Reading a minibinder's interface with a YbjN domain

The starting design is a 68-residue minibinder with three helical stretches joined by loops. Its target is a YbjN domain-containing protein from Schaalia, and as yet it has no dependable modelled position on that surface.

Target sequence: MGKFDNPPFWWGGEEPFVALPTVTYDRMRALLDEEELNYGVQESGELTFGFTPLMVWINIDDRTLRTTGVWRGSSTTEEDGATIRAFCHKVNSSQNFPKSYPQGDGSEDAPYIFVMEHSVPLTQGLNDEQLKDYFNATMGMFFGTIEDLEKELPHLVTWSEEE

Starting design: SLLRRLLKRRRYRFLFDDDDDDLDILEEWMPIMFAIIKSQRGSGDDGDDFAEEFLAFLEKLFKKLKKK

This is the structural model for those sequences.
């Protein structure tokens, strides 16, 4: 919550705003510990952790809680690049979440890849239930989205023994 | 919940895992990380911050692998 100066004289309320708790890296780490995830902490405080098909970053600043997911599949073929771009178009145009990006130029040094993001504003804070709901929803949508992509690009799924 | 079960089955430790398979997994992820870095490089905004965090992550991972 931003600075809120004394309410105007016409302000009829007797109760102050009840702000939800500030979202912090400490609280997010506690959630990850509860989920038994083994995560890294960057110098900035940004949190990172990985799953078999998906690497995830969590960034917190004053205004935004942002989670980024990167799919493990990649390709240097123009056909696969076109498929990824079309898939991003489909996701972004037919769903509210997650925001999806094609990246890479198809070279060996920068293959075509698929990236996702889901963010929420923090101006009012979040309680623990809301933070947990955000985390679970974000992970569910990331896994669900890459599951759909993997149906279109099964030949890029080289790790799938653990399905 | 279903998500919790997925996360528990896939307790994947990129940064602190002592598993001998770390090197194979890192090798697969390296081109992907470079694609992100190359795509974000020089944007001068949120993209540059993202690329710097990826580079820091890669540096930690290389240090871990070098020790092994």
């Amino acid at each position: 919550m931003g600075k809120f100066d004394n309410p105007p004289f016409w302000w009829g309320g007797e109760e102050p705003f009840v702000a939800l708790p500030t979202v912090t890296y400490d609280r997010m780490r506690a959630l990850l510990d509860e989920e038994e995830l083994n995560y890294g902490v960057q110098e900035s405080g940004e949190l990172t952790f990985g799953f078999t098909p998906l690497m995830v970053w969590i960034n917190i600043d004053d205004r935004t809680l942002r989670t980024t997911g990167v799919w493990r599949g990649s390709s240097t073929t123009e056909e696969d690049g076109a498929t990824i771009r079309a898939f991003c178009h489909k996701v972004n145009s037919s769903q509210n979440f997650p925001k999806s990006y094609p990246q890479g130029d198809g070279s060996e040094d920068a293959p075509y890849i698929f990236v996702m993001e889901h963010s929420v504003p923090l101006t009012q804070g979040l309680n623990d239930e809301q933070l947990k709901d955000y985390f679970n929803a974000t992970m569910g949508m990331f896994f669900g989205t890459i599951e759909d992509l993997e149906k279109e690009l099964p030949h890029l799924v080289t790790w799938s023994e653990e399905e | 919940s279903l998500l919790r079960r997925l996360l528990k089955r896939r307790r994947y430790r990129f940064l602190f895992d002592d598993d001998d398979d770390d090197l194979d997994i890192l090798e697969e992820w390296m081109p992907i990380m470079f694609a992100i870095i190359k795509s974000q490089r020089g944007s001068g905004d949120d993209g540059d911050d993202f690329a710097e965090e990826f580079l820091a992550f890669l540096e930690k991972l290389f240090k871990k692998l070098k020790k092994k």

All the structures and binding effects here come from prediction, and none from a laboratory measurement. Each mutant is built on the best design so far, called the template, and is compared with it. Substitutions are always in the binder, and target residues are marked as such.

1. Does R13→Y + Q40→I help or harm predicted binding? Result: It harms. The substitutions replace a charged loop residue and a polar helix 2 residue with more hydrophobic ones. Neither design settles convincingly on the target, so there are no trustworthy contacts to explain the difference. The starting design remains the template.

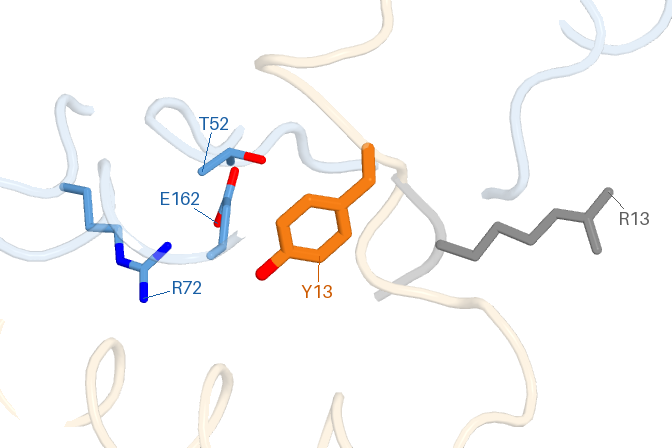
R13→Y near target T52, R72 and E162, with the earlier binder overlaid on the new pose, the old side chain gray, the new one orange and target residues blue. Throughout, dashed lines are the polar contacts of just the one model drawn; the text goes by what most predictions agree on, which may be fewer bonds.

2. Would R4→K + L6→K + F14→A + E28→D make a stronger or a weaker candidate? Result: Stronger, the prediction suggests. A credible pose now appears. In helix 1, K4 forms a salt bridge with target E36 and hydrogen-bonds to its backbone, while K6 finds no lasting partner. The small A14 in the loop rests against target F51, and D28 in helix 2 pairs with target R72. Complementary charges and a less bulky loop may help the binder settle, but no single substitution can take the credit. This mutant becomes the template.

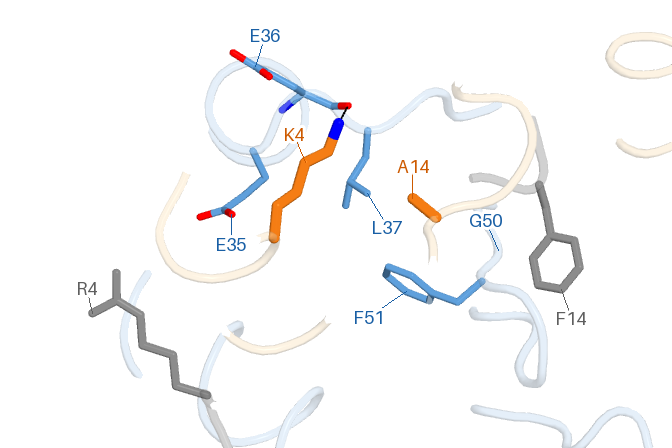
F14→A and R4→K, overlaid on the new pose, with target E35, E36, L37, G50 and F51.

3. For modelled binding, is W29→F an upgrade or a downgrade? Result: A large upgrade. From helix 2, phenylalanine touches the same target residues as tryptophan did: L54, M55, V70, W71 and R72. The smaller ring probably fits this mostly hydrophobic patch more comfortably, letting the rest of the binder seat itself. In keeping with that, L3 now reaches target F143, Y12 meets target T52, and D17 hydrogen-bonds to target N38. F29 joins the template.

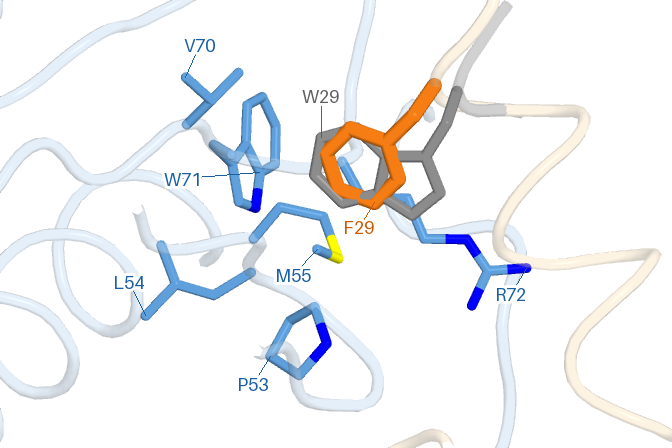
W29→F among target L54, M55, V70, W71 and R72.

4. Is binding expected to get worse or better with L15→Y + L26→K + F50→V + E53→F? Result: Much worse, most likely. In the loop, Y15 lacks the backbone hydrogen bond that L15 makes with target G50, and loses target F51 too. In helix 2, K26 gives up a faint contact with target M55. In helix 3, V50 leaves the target W57, T68 and V70 surface that phenylalanine covers, while F53 gains target W57 but cannot hydrogen-bond to target S44 through its side chain. Any of these losses could contribute, and the template stays.

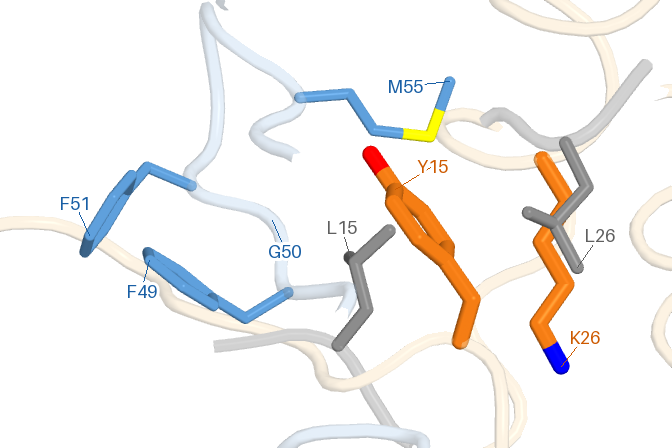
L15→Y and L26→K, overlaid on the new pose, with target F49, G50, F51 and M55.

5. L7→Q + Y12→W + I32→M + M33→F: keep or toss? Result: Toss; predicted binding worsens sharply. The mutant has no reliable placement. In the template, L7 lies against target F51 and F143, and Y12 hydrogen-bonds to target E150. In helix 2, I32 meets target R72, S74 and I113, and M33 meets target W57. A polar glutamine beside aromatic rings and the loss of tyrosine's hydroxyl are plausible costs, though they cannot be separated from the helix 2 changes.

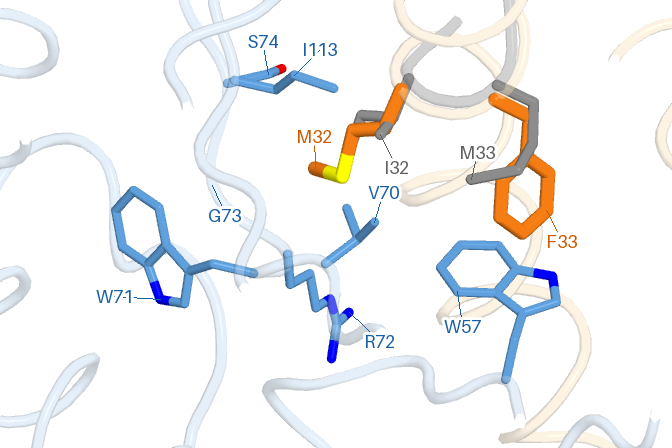
I32→M and M33→F with target W57, V70, R72, S74 and I113.

6. Is E53→S predicted to help or harm? Result: It harms. E53 in helix 3 sits near the like charge of target E46, so removing it might look attractive. But it also lies along target Q42 and hydrogen-bonds to target S44 and its backbone. Serine only grazes target Q42, E46 and W57, and the polar contacts it forfeits seem to be worth more than any relief from repulsion. The template keeps E53.

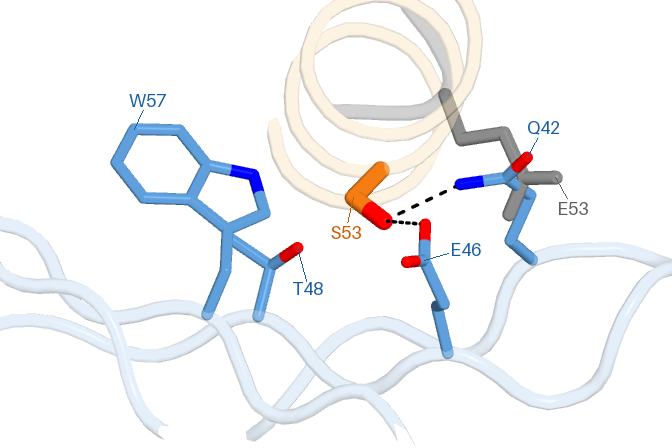
E53→S, overlaid on the new pose, with target Q42, E46, T48 and W57.

7. Is the R9→K + R10→P + F29→L + F50→M mutant a stronger or a weaker candidate? Result: Far weaker, as modelled. Both helix 1 arginines form salt bridges with target E147, and neither replacement holds a contact. Proline also tends to disrupt a helix. L29 retains only target M55 from the broad patch under F29, and M50 loses target V70 and the backbone bond to target Q42. Charge pairing and aromatic coverage go together here, so the blame cannot be divided. The template is unchanged.

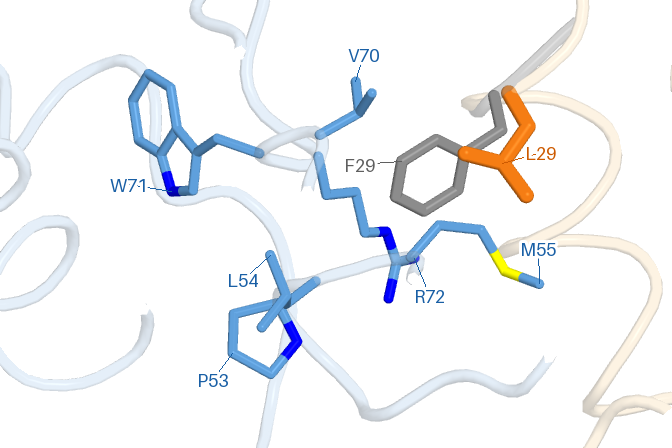
F29→L beside target L54, M55, V70, W71 and R72.

8. Does the prediction make K38→R an upgrade or a downgrade? Result: A steep downgrade. The charge on helix 2 is preserved, as is the contact with target A110, but the salt bridge moves from target D109 to target D105. Farther away, F50 loses its backbone bond to target Q42, and E53 loses a bond to target S44. The larger guanidinium group may shift how the binder sits, although these contacts hardly account for so large a drop. K38 stays.

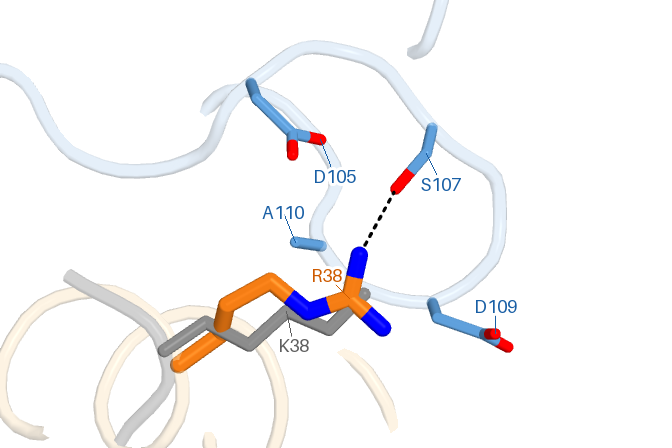
K38→R with target D105, S107, D109 and A110.

9. Does modelled binding get worse or better with I36→L? Result: Worse, most likely. I36 in helix 2 nestles among target V70, I113 and V115. Leucine keeps target I113 but trades both valines for the polar target Q103, and a new hydrogen bond from S39 to that glutamine does not make up the difference. The two side chains have the same size, so isoleucine's branch close to the backbone probably suits this hollow better. I36 stays.

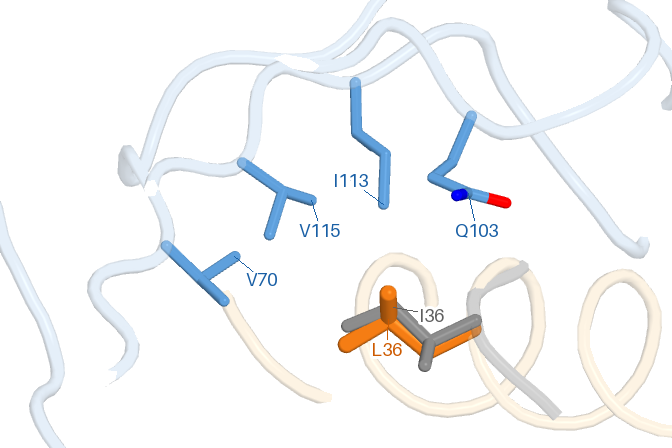
I36→L among target V70, Q103, I113 and V115.

10. Keep or toss R11→K? Result: Either; predicted binding is about the same. This loop arginine only brushes target E162 and E163, and lysine makes no persistent contact. With the charge conserved and so little interaction to lose, the position appears peripheral. The template carries on with R11.

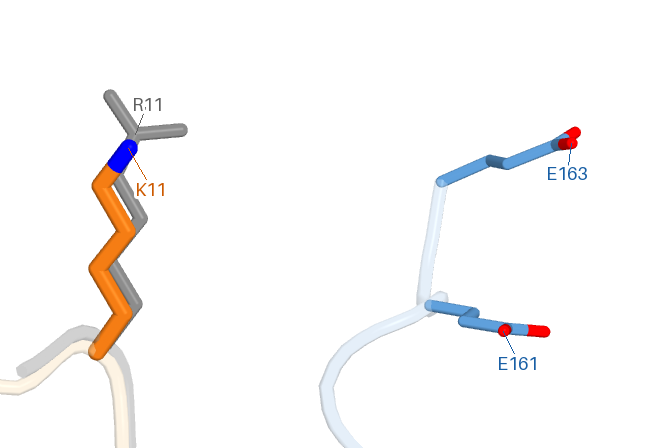
R11→K near target E161 and E163.

11. Should we expect F54→V to help or harm binding? Result: Neither, really, in this prediction. F54 in helix 3 spans target Q42, T48, M55 and W57, whereas valine reaches only the tryptophan. Other contacts rearrange: I32 gains target V70 and Q40 gains target Q103, while I36 loses target V115. Those gains may offset the lost ring on this template, which retains F54.

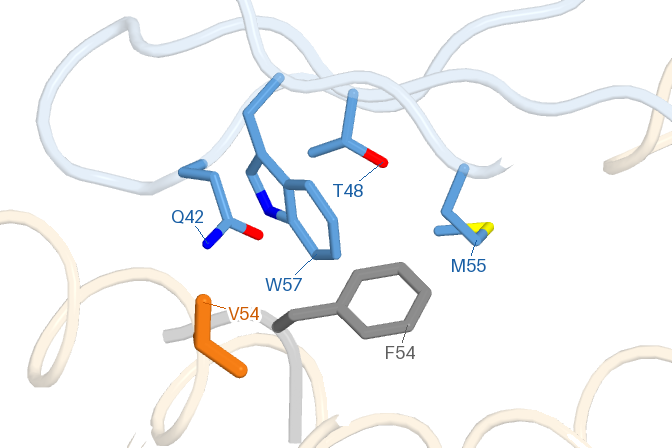
F54→V with target Q42, T48, M55 and W57.

12. Would D17→Y + D28→N give a stronger or a weaker candidate? Result: Stronger, by prediction. D17 in the loop offers just a hydrogen bond to target N38. Y17 bonds to that residue through its backbone and spreads across target Y39, G40, T48, F49 and M55. It also hydrogen-bonds to target T48 and to the backbone of target T48 and F49. Meanwhile, N28 turns the salt bridge with target R72 into a hydrogen bond. A ring with a polar tip suits the exposed strands, making tyrosine the likelier contributor, but it is not tested alone. Both substitutions enter the template.

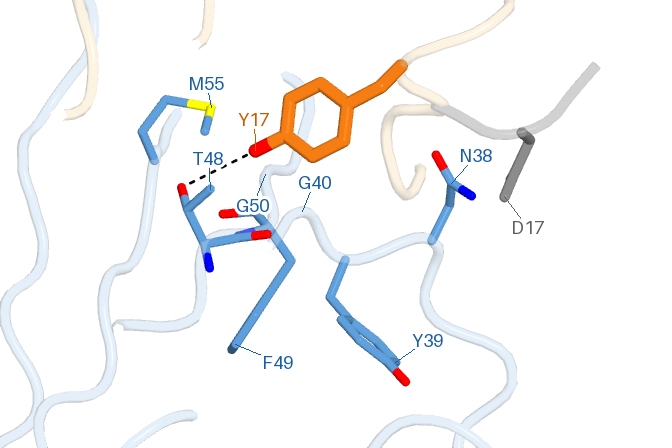
D17→Y, overlaid on the new pose, with target N38, Y39, G40, T48, F49 and M55.

13. Is I25→V an upgrade or a downgrade for computed binding? Result: A downgrade. Both side chains lean on target R72 from helix 2, so the contacts do not explain the result. Valine is a carbon shorter and may simply cover less of the arginine's nonpolar stem. The template keeps I25.

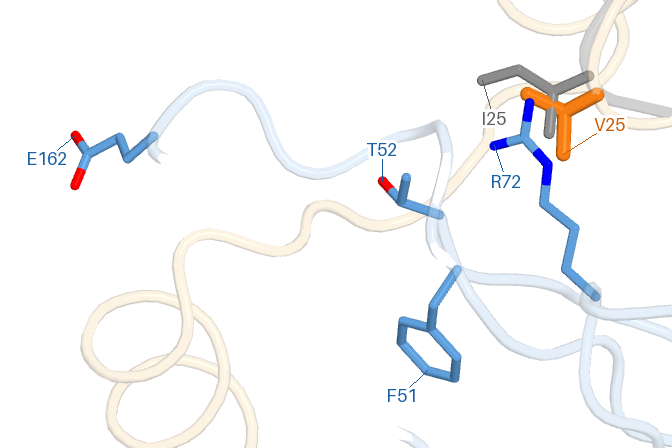
I25→V with target F51, T52, R72 and E162.

14. With L2→Y + Y12→D, does predicted binding get worse or better? Result: Much worse, most likely. The binder's position becomes uncertain. In the template, L2 in helix 1 touches target N136, and Y12 in the loop lies against target P53 and F143 while hydrogen-bonding to target E150. Aspartate would remove that ring and bring a negative charge toward a glutamate. This is a reasonable suspect, though the bulkier Y2 may share the blame. The template stands.

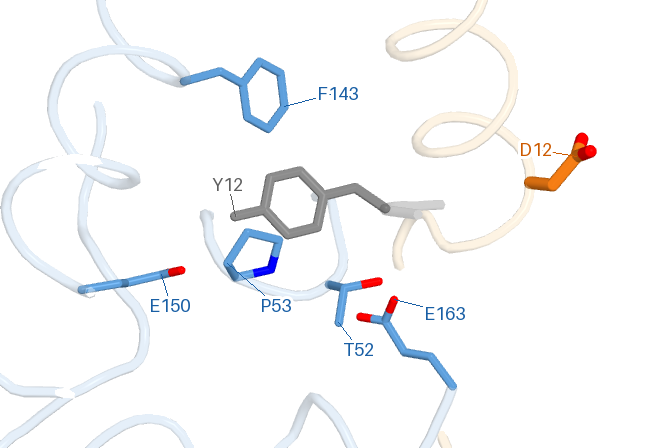
Y12→D, overlaid on the earlier pose, with target T52, P53, F143 and E150.

15. K4→F + L15→M + S39→T + F50→I: keep or toss? Result: Toss; binding is predicted to fall heavily. No convincing pose survives, so we can only ask what is put at risk. F4 cannot form the salt bridge with target E36. L15 fits against target G50 and F51, S39 bonds to the backbone of target G104, and F50 covers target W57, T68 and V70. Even modest shape changes could add up across such widely spread sites. None is carried forward.

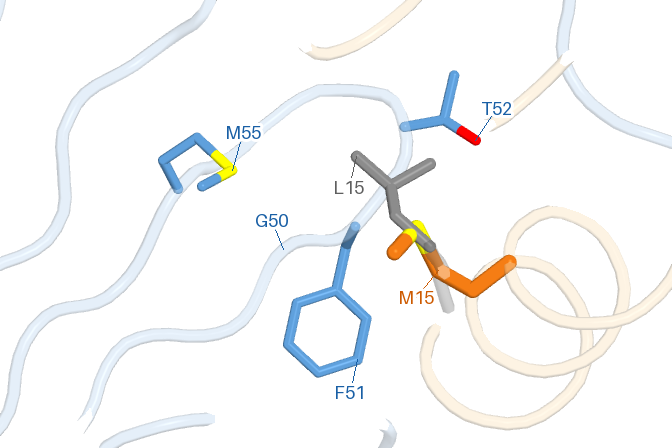
L15→M with target G50, F51, T52 and M55.

16. On the template that now carries Y17 and N28, does F54→V help or harm modelled binding? Result: It harms. Valine again keeps only target W57. This time Y17 also loses its packing against target N38 and Y39, despite gains elsewhere such as a salt bridge from D46 to target R66. F54 and Y17 both touch target T48 and M55, so the phenylalanine may help hold the tyrosine in place. That would explain why a substitution that is neutral on the earlier template has a cost here. F54 stays.

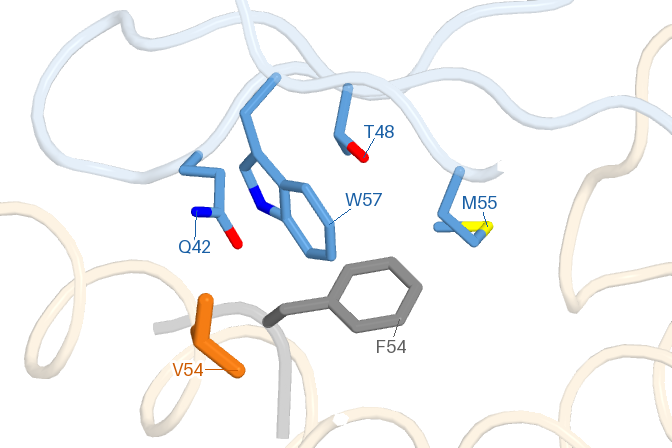
F54→V beside target Q42, T48, M55 and W57.

17. Does K38→R make this same template a stronger or a weaker candidate? Result: Far weaker, the prediction suggests. Lysine here bridges both target D105 and D109, while arginine pairs only with the latter. Y17 also loses packing against target T48 and F49, and F29 loses target W71. On both templates, then, arginine finds a salt bridge while distant contacts slip, which suggests that the geometry of this charge matters. K38 is retained.

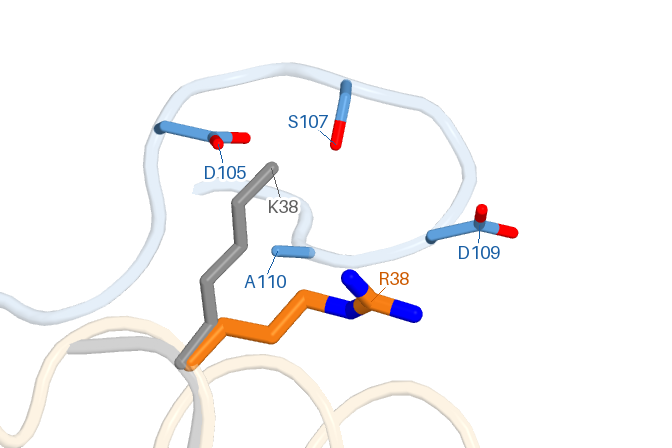
K38→R beside target D105, S107, D109 and A110.

18. Is L3→I + R10→Q + L15→P + F16→I a predicted upgrade or downgrade? Result: A severe downgrade. The mutant cannot be placed with any assurance. In the template, L3 sits among target E35, L37, F51, F135 and F143, R10 pairs with target E147, and F16 touches target N38. Glutamine removes the charge, and proline lacks the amide hydrogen that position 15 may need for backbone pairing with target G50. Several causes are possible, and the template is unchanged.

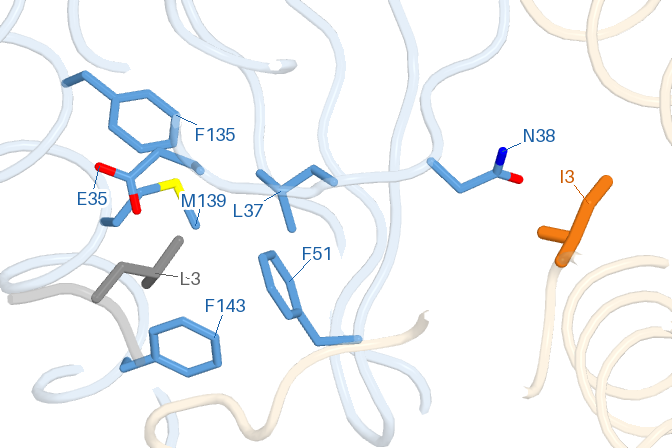
L3→I, overlaid on the earlier pose, with target E35, L37, F51, F135 and F143.

19. Would F34→K make predicted binding worse or better? Result: Worse, most likely. A lysine near target D109 might promise a salt bridge, but it only skims that residue, just as phenylalanine does. Elsewhere, Y17 loses packing against target N38 and Y39, and F29 loses target W71. The direct contacts give no explanation; perhaps F34 supports the binder's own fold from helix 2. The template keeps it.

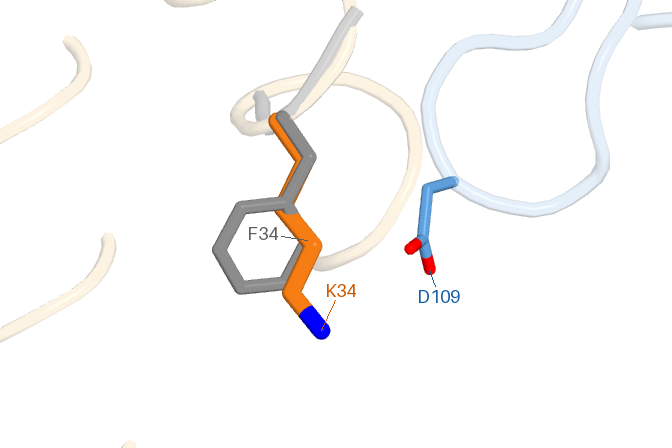
F34→K near target D109.

The best design overall is mutant 12, which has a confidently modelled interface and is predicted to bind far better than the start. Relative to that start, it carries R4→K + L6→K + F14→A + D17→Y + E28→N + W29→F.

Final design: SLLKRKLKRRRYRALFYDDDDDLDILENFMPIMFAIIKSQRGSGDDGDDFAEEFLAFLEKLFKKLKKK

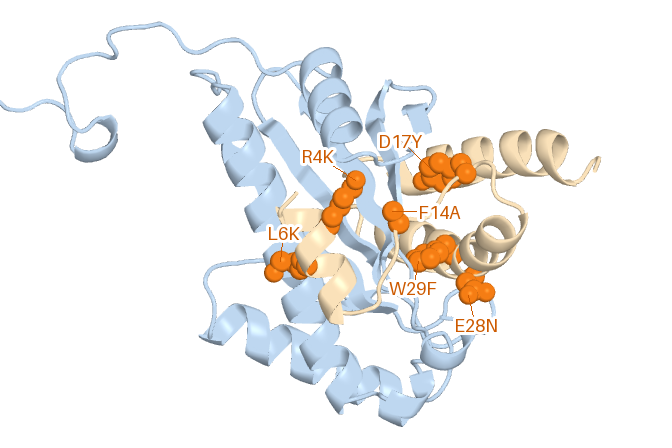
The final complex, with the target pale blue, the binder pale orange and the side chains that differ from the start as orange spheres.

What does this target want from a binder? The predictions favor a hydrophobic center with closely fitted shapes. The clearest preference is for phenylalanine over tryptophan at binder position 29, against target L54, M55, V70 and W71. Nearby, they favor isoleucine at binder position 36, among target V70, I113 and V115, and at binder position 25, against target R72. In helix 3, the rings of F50 and F54 cover the strands around target W57, with F54 mattering once Y17 and N28 are present.

Around that center, they favor lysine at binder position 38 for target D105 and D109, and glutamate at binder position 53 for target S44. Other features are supported only by combined substitutions. L3 and L7 meet target F51 and F143, while K4 and R10 pair with target E36 and E147. In the loop, Y12 and Y17 supply both rings and hydrogen bonds, A14 rests on target F51, and L15 pairs its backbone with target G50.

The predictions argue against arginine at binder position 38, lysine at 34, leucine at 36, and shorter side chains at 25 or 53. They also counsel caution with prolines in helix 1 or the paired loop, and with changing several contact residues at once. At this interface, even a substitution that preserves charge or size can cost predicted binding.